Side-chain swaps in a minibinder against a TnsA N-terminal domain protein

The starting design is a 63-residue minibinder with three helices. It sits against a helical stretch and neighbouring loops of its target, a TnsA endonuclease N-terminal domain-containing protein from Rhizobiaceae. All structures and changes in binding described here are computed, and none is measured.

Target sequence: MDVDDKVVAWCCRPYGLDDVLLDIGWKGPPPDFLATYADGRDVYLHAVEDEGDPEVTEAAACRRIWHRFVTASDIRSGHRLQNAKDLLRYSGYRTPLGDRIRLLAALEQEGSATVAECLSVFREVNPMAGLSSLILHRFVTVDLDAELLAPHTEVRIFRK

Starting binder sequence: GPDWRNVNFASLYRILFGDGPMSRAELERSLAEFREELRKAGDEESLRYILEKFIANLESRLR

From the binder's first helix, Leu12, Ile15 and Leu16 gather around target Leu104, while Ser11 hydrogen-bonds to target Glu108. Phe34 of the second helix and Leu47, Ile50 and Leu51 of the third surround target Ile101. The binder's N-terminal loop lies along target Arg102, Ala105, Glu108 and Gln109. Salt bridges link binder Glu33, Lys40 and Glu44 to target Arg100, Glu124 and Arg102, respectively. Each trial makes one swap in the parent sequence, meaning the best design up to that point, and is judged against it.

Trial 1. D3E lengthens an acidic side chain in the binder's N-terminal loop, where Asp3 makes a backbone hydrogen bond with target Gln109. The predicted effect of D3E on binding, judged against the parent sequence, is a reduction. Glu3 keeps the same hydrogen bond, so the contacts do not explain the loss. Asp3 stays.

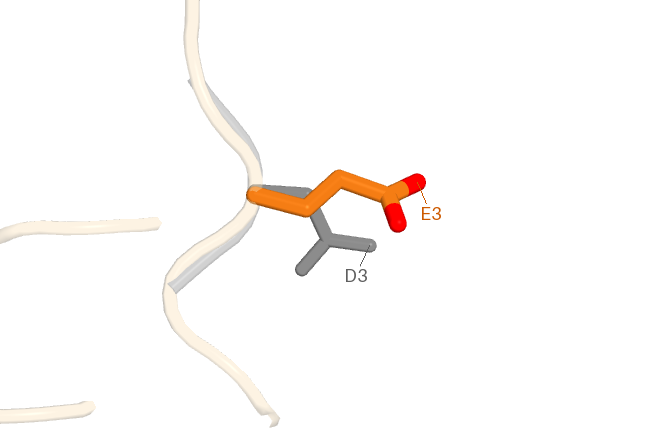
The D3E swap, with the old side chain in gray and the new one in orange; target residues, blue in these close-ups, are too distant to be drawn here. The close-ups each come from a single predicted structure, whose polar contacts are dashed; the text follows the consensus of the predictions, so the two can differ.

Trial 2. N57S shortens a polar side chain in the binder's third helix, where Asn57 has no lasting contact with the target. The N57S variant's computed affinity, compared with that of the parent sequence, is higher. Ser57 also stays clear of the target. Any benefit is presumably indirect, perhaps through the binder's own fold. N57S is carried forward.

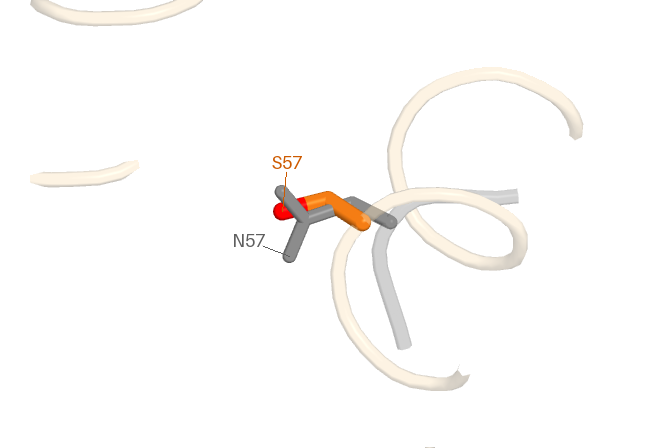
The N57S swap, with no target residue near enough to be drawn.

Trial 3. E37K reverses a charge in the binder's second helix. Glu37 rests against target Leu97 and Gly98, hydrogen-bonds to the Gly98 backbone, and lies near the like charge of target Glu124. Where E37K is made, the binder's predicted affinity falls steeply. The variant cannot be placed reliably on the target, so its contacts are unknown. A carboxylate can accept a hydrogen bond from a backbone amide and lysine cannot, which may matter more than relieving the repulsion from Glu124. Glu37 is retained.

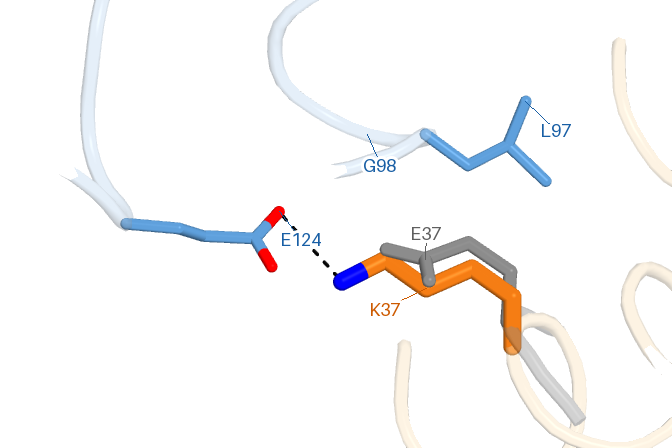
The E37K swap, shown with target Leu97, Gly98 and Glu124.

Trial 4. I15A trims a branched side chain in the binder's first helix to a methyl group. Ile15 touches target Leu104 and Ile157. Binding after I15A is predicted to improve. Ala15 still reaches both residues, while the salt bridge from binder Lys40 to target Glu124 disappears. The extra bulk of isoleucine thus seems unnecessary, and alanine, which favors helices, may let this segment settle more comfortably. I15A joins the parent sequence.

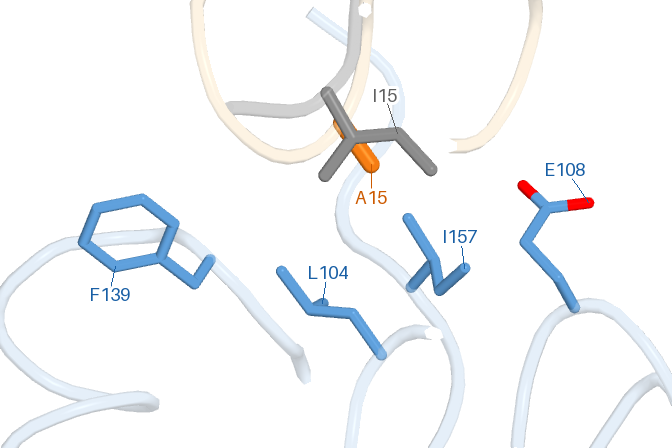
The I15A swap, shown with target Leu104, Glu108, Phe139 and Ile157.

Trial 5. A15K puts a long, positively charged side chain at the same binder position, where Ala15 meets target Leu104 and Ile157. What A15K does to modelled binding is weaken it. Lys15 keeps those neighbours, reaches target Phe139 and hydrogen-bonds to the backbones of target Arg138 and Phe158. Elsewhere, binder Ser11 gains a hydrogen bond to target Arg159, and binder Leu51 leaves target Ile101. The added contacts may not repay the cost of confining a flexible, charged group among nonpolar residues. Since alanine outperforms both isoleucine and lysine, the site appears to prefer something small. Ala15 stays.

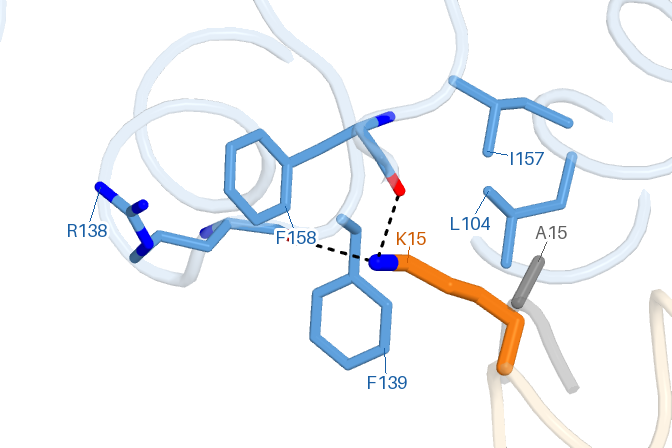
The A15K swap, shown with target Leu104, Arg138, Phe139, Ile157 and Phe158.

Trial 6. L16I moves the branch point of a side chain in the binder's first helix, where Leu16 lies against target Leu104. Introducing L16I gives no appreciable shift in predicted binding. Ile16 meets Leu104 as well, although binder Ala15 loses touch with target Ile157. The exact shape of a nonpolar group here seems to matter little. The parent sequence is unchanged.

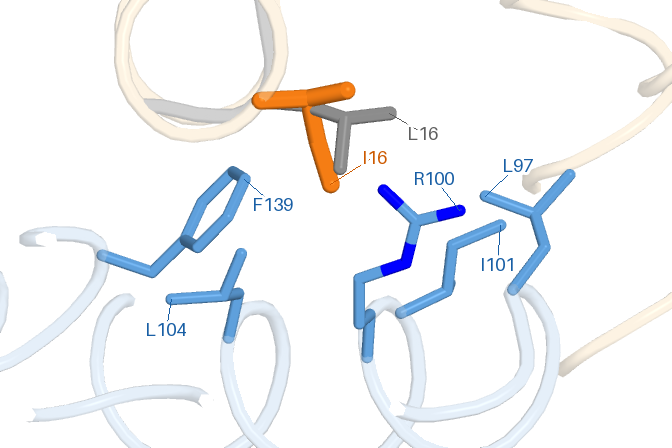
The L16I swap, shown with target Leu97, Arg100, Ile101, Leu104 and Phe139.

Trial 7. F34K replaces an aromatic ring in the binder's second helix with a charged chain. Phe34 covers target Leu97 and Ile101. The computed effect of F34K on binding, relative to the parent sequence, is a large reduction. Lys34 forms no persistent contact with the target, and the interface rearranges. Binder Leu16 now meets target Arg100 and Ile101, and binder Phe17 meets target Leu97. Binder Ala15 parts from target Ile157, and the salt bridge between binder Glu33 and target Arg100 breaks. The ring probably provides nonpolar cover that neither lysine nor the shifted neighbours can replace. Phe34 is kept.

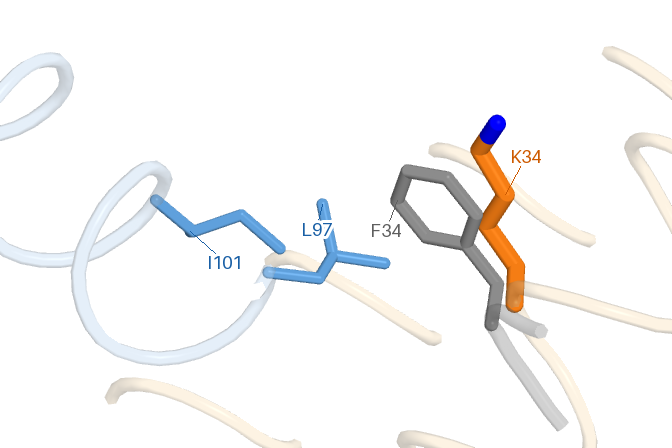
The F34K swap, shown with target Leu97 and Ile101.

Trial 8. E36A removes a charge from the binder's second helix, where Glu36 does not steadily engage the target. The E36A variant's predicted affinity is about the same as that of the parent sequence. Ala36 is likewise out of contact. The salt bridge from binder Lys40 to target Glu124 returns without evident benefit, which, together with trial 4, suggests that this pair contributes little. The swap is not adopted.

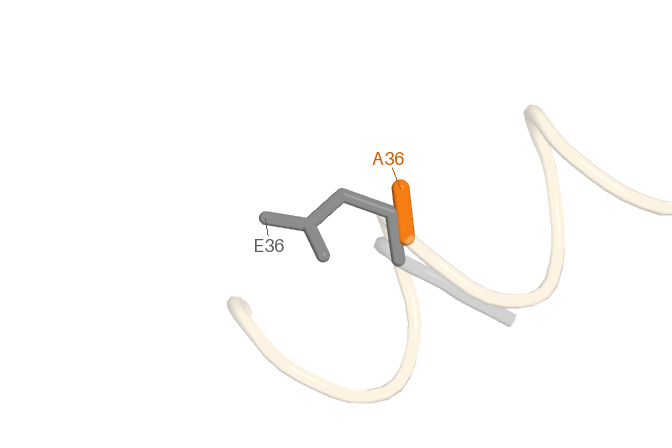
The E36A swap, with no target residue close enough to appear.

Trial 9. L16N exchanges a nonpolar side chain in the binder's first helix for an amide of similar size. Leu16 contacts target Leu104. With L16N in place, the binder's modelled affinity climbs. Asn16 remains against Leu104 and adds a hydrogen bond to target Arg100. Binder Glu33 gives up both its salt bridge to Arg100 and its contact with target Leu97, and binder Phe54 takes over from Leu51 at target Ile101. Position 16 borders both nonpolar and charged surface, and asparagine may suit it by offering the arginine a partner, which neither leucine nor isoleucine can do. The accompanying shifts may also contribute. L16N is carried forward.

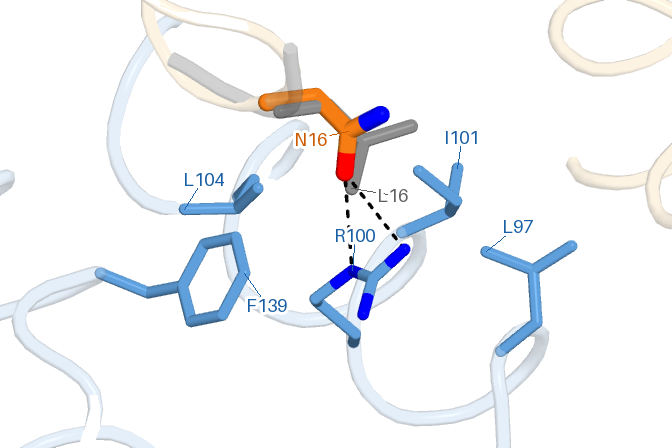
The L16N swap, shown with target Leu97, Arg100, Ile101, Leu104 and Phe139.

Trial 10. E44K reverses a charge in the loop between the binder's second and third helices. In the parent sequence, Glu44 forms salt bridges with target Arg102 and Arg123. Predicted binding after E44K is reduced. Lys44 has no stable contact with the target, and the adjacent binder Glu45 pairs with both arginines instead. Binder Leu47 gains contact with target Gly98, while binder Ile50 loses target Ile101. The arginines seem to call for an acidic partner, and recruiting the neighbour may disturb the packing of the third helix. Glu44 stays.

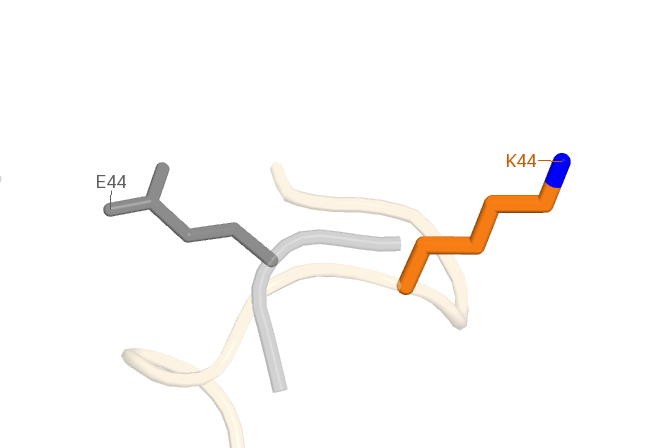
The E44K swap, with the old binder laid onto the new pose and no target residue near enough to be drawn.

Trial 11. L12F enlarges a nonpolar side chain in the binder's first helix, where Leu12 nestles against target Leu104, Ala105 and Glu108. What L12F does to predicted binding is weaken it greatly. Phe12 keeps Leu104 and Ala105 but exchanges Glu108 for target Ile101. Binder Glu33 regains target Leu97, and binder Val7 loses target Gln109. These modest changes do not fully account for so large a drop, but a rigid ring may be too bulky for the space that leucine fills against the target helix. Leu12 is retained.

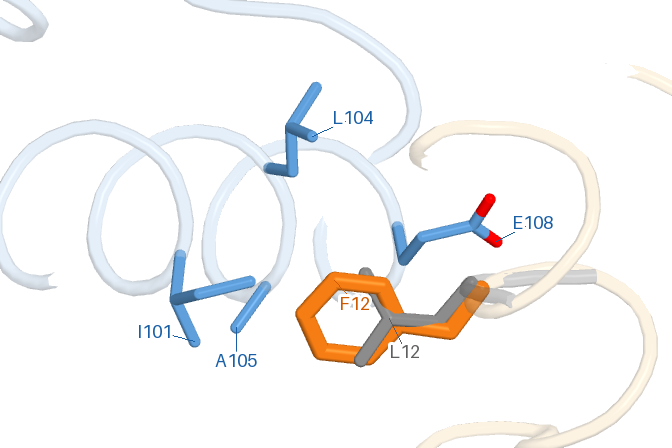
The L12F swap, shown with target Ile101, Leu104, Ala105 and Glu108.

Trial 12. D3N removes the charge from binder Asp3 while preserving its size. This loop residue makes a backbone hydrogen bond with target Gln109. Introducing D3N brings no real shift in computed binding. Asn3 maintains the hydrogen bond. Set beside D3E, the result suggests that a short side chain matters more here than a negative charge, possibly because of how it shapes the loop. The parent sequence keeps Asp3.

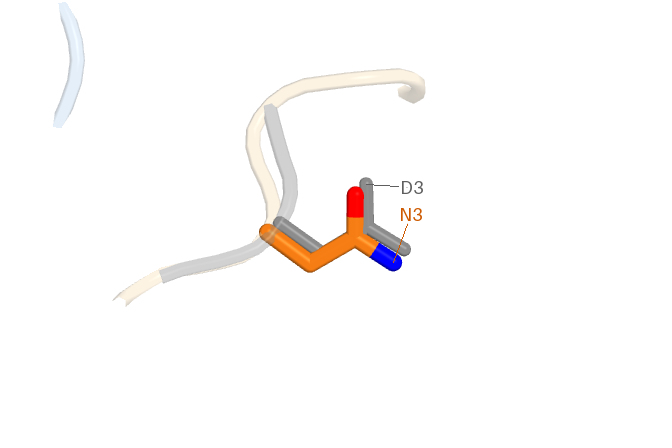
The D3N swap, with no target residue within drawing range.

Trial 13. L47I substitutes an isomer in the binder's third helix, where Leu47 leans on target Ile101 and Arg102. The predicted effect of L47I on binding, judged against the parent sequence, is neutral. Ile47 touches the same residues, so either branched side chain appears able to supply the nonpolar surface. The swap is not carried forward.

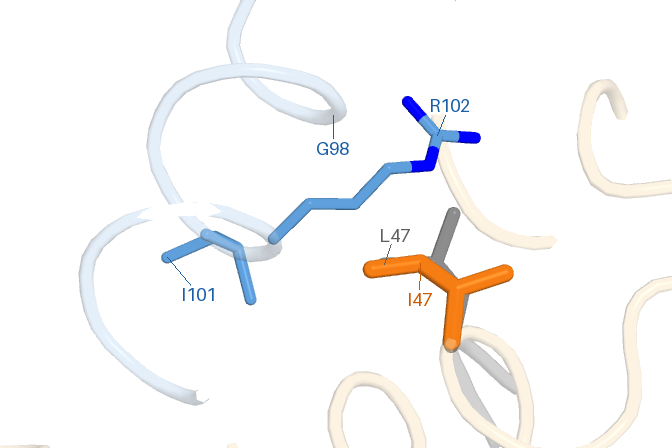
The L47I swap, shown with target Gly98, Ile101 and Arg102.

Trial 14. I50F places an aromatic ring in the binder's third helix, where Ile50 contacts target Ile101. The I50F variant's modelled affinity is much the same as that of the parent sequence. Phe50 lies against target Ala105 instead, and binder Leu47 picks up target Gly98. In the binder's N-terminal loop, Trp4 loses target Arg102 and Ala105, and Asp3 loses its hydrogen bond to target Gln109. The ring may simply take over surface that the loop had covered, with gains and losses cancelling. Ile50 stays.

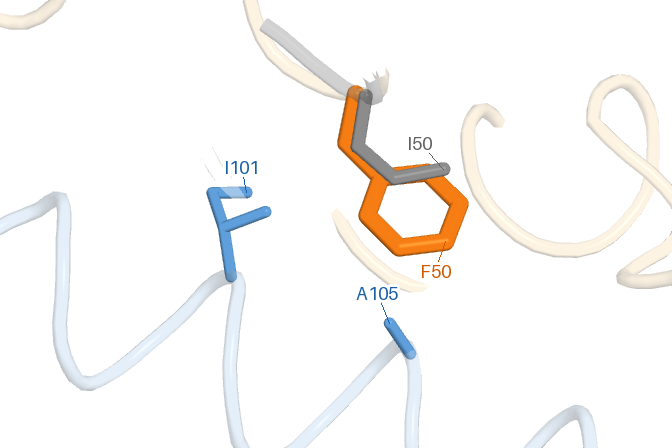
The I50F swap, shown with target Ile101 and Ala105.

Trial 15. F34D puts a short acidic side chain in place of binder Phe34, whose ring lies over target Leu97 and Ile101. Where F34D is made, the binder's expected affinity drops sharply. No dependable arrangement of the complex emerges, so new contacts cannot be assigned. Both charges now give large predicted losses at this position, which points to the missing nonpolar ring, or the cost of burying any charge, as the likely cause. Phe34 is kept.

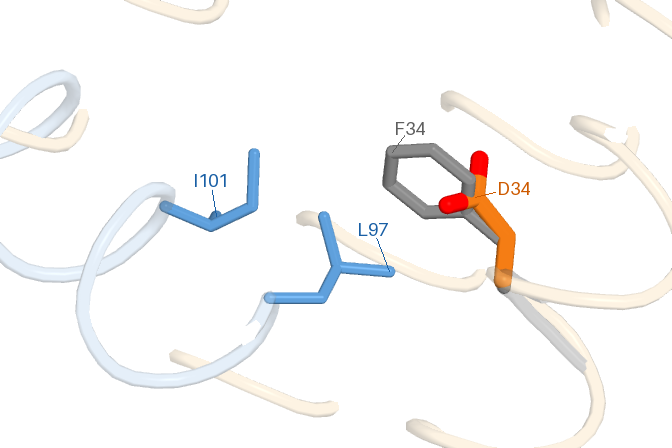
The F34D swap, with the variant laid onto the earlier design's pose and shown with target Leu97 and Ile101.

Trial 16. D19Y installs an aromatic residue in the loop after the binder's first helix, where Asp19 only grazes target Lys160. Computed binding after D19Y is essentially unchanged. Tyr19 lies more fully against Lys160, but contact with a flexible lysine at the end of the target chain probably adds little. The swap is not adopted.

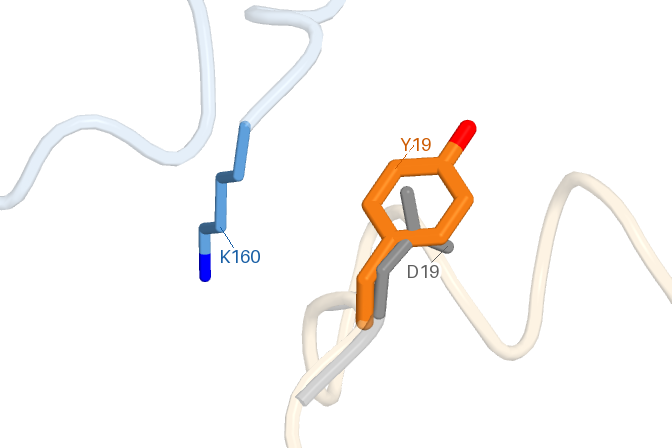
The D19Y swap, shown with target Lys160.

The best design overall is the one from trial 9, which combines I15A, L16N and N57S. It is predicted to bind far better than the starting design, and its interface is modelled with confidence.

Final binder sequence: GPDWRNVNFASLYRANFGDGPMSRAELERSLAEFREELRKAGDEESLRYILEKFIASLESRLR

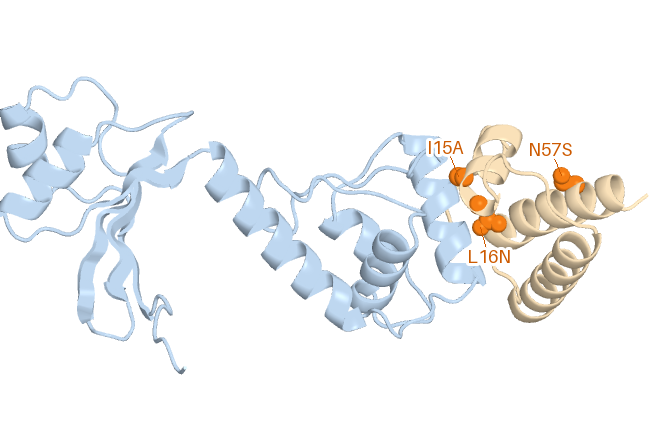
The whole final complex, with the target in pale blue, the binder in pale orange and the side chains that differ from the start as orange spheres.

The predictions favor a binder that covers the target's nonpolar helical face at Leu97, Ile101, Leu104 and Ala105 with side chains of well-matched size. Binder Phe34 and Leu12 appear central: either charge at position 34, or phenylalanine at position 12, brings a large predicted loss. Binder positions 47, 50 and 54 complete the cover around target Ile101, with isoleucine tolerated at 47 and phenylalanine at 50. Binder position 15, facing target Ile157, does best with a small alanine.

Around this patch, the predictions favor specific polar partners. These are binder Asn16 for target Arg100, binder Glu37 for the backbone of target Gly98, and binder Glu44 for target Arg102 and Arg123. Lysine is best avoided at binder positions 15, 34, 37 and 44, even where it adds contacts or might relieve a repulsion. Away from the centre, the binder does better with aspartate or asparagine than with glutamate at position 3, and with serine than with asparagine at 57, for reasons the contacts do not reveal. The swaps tried at positions 19 and 36 make little predicted difference.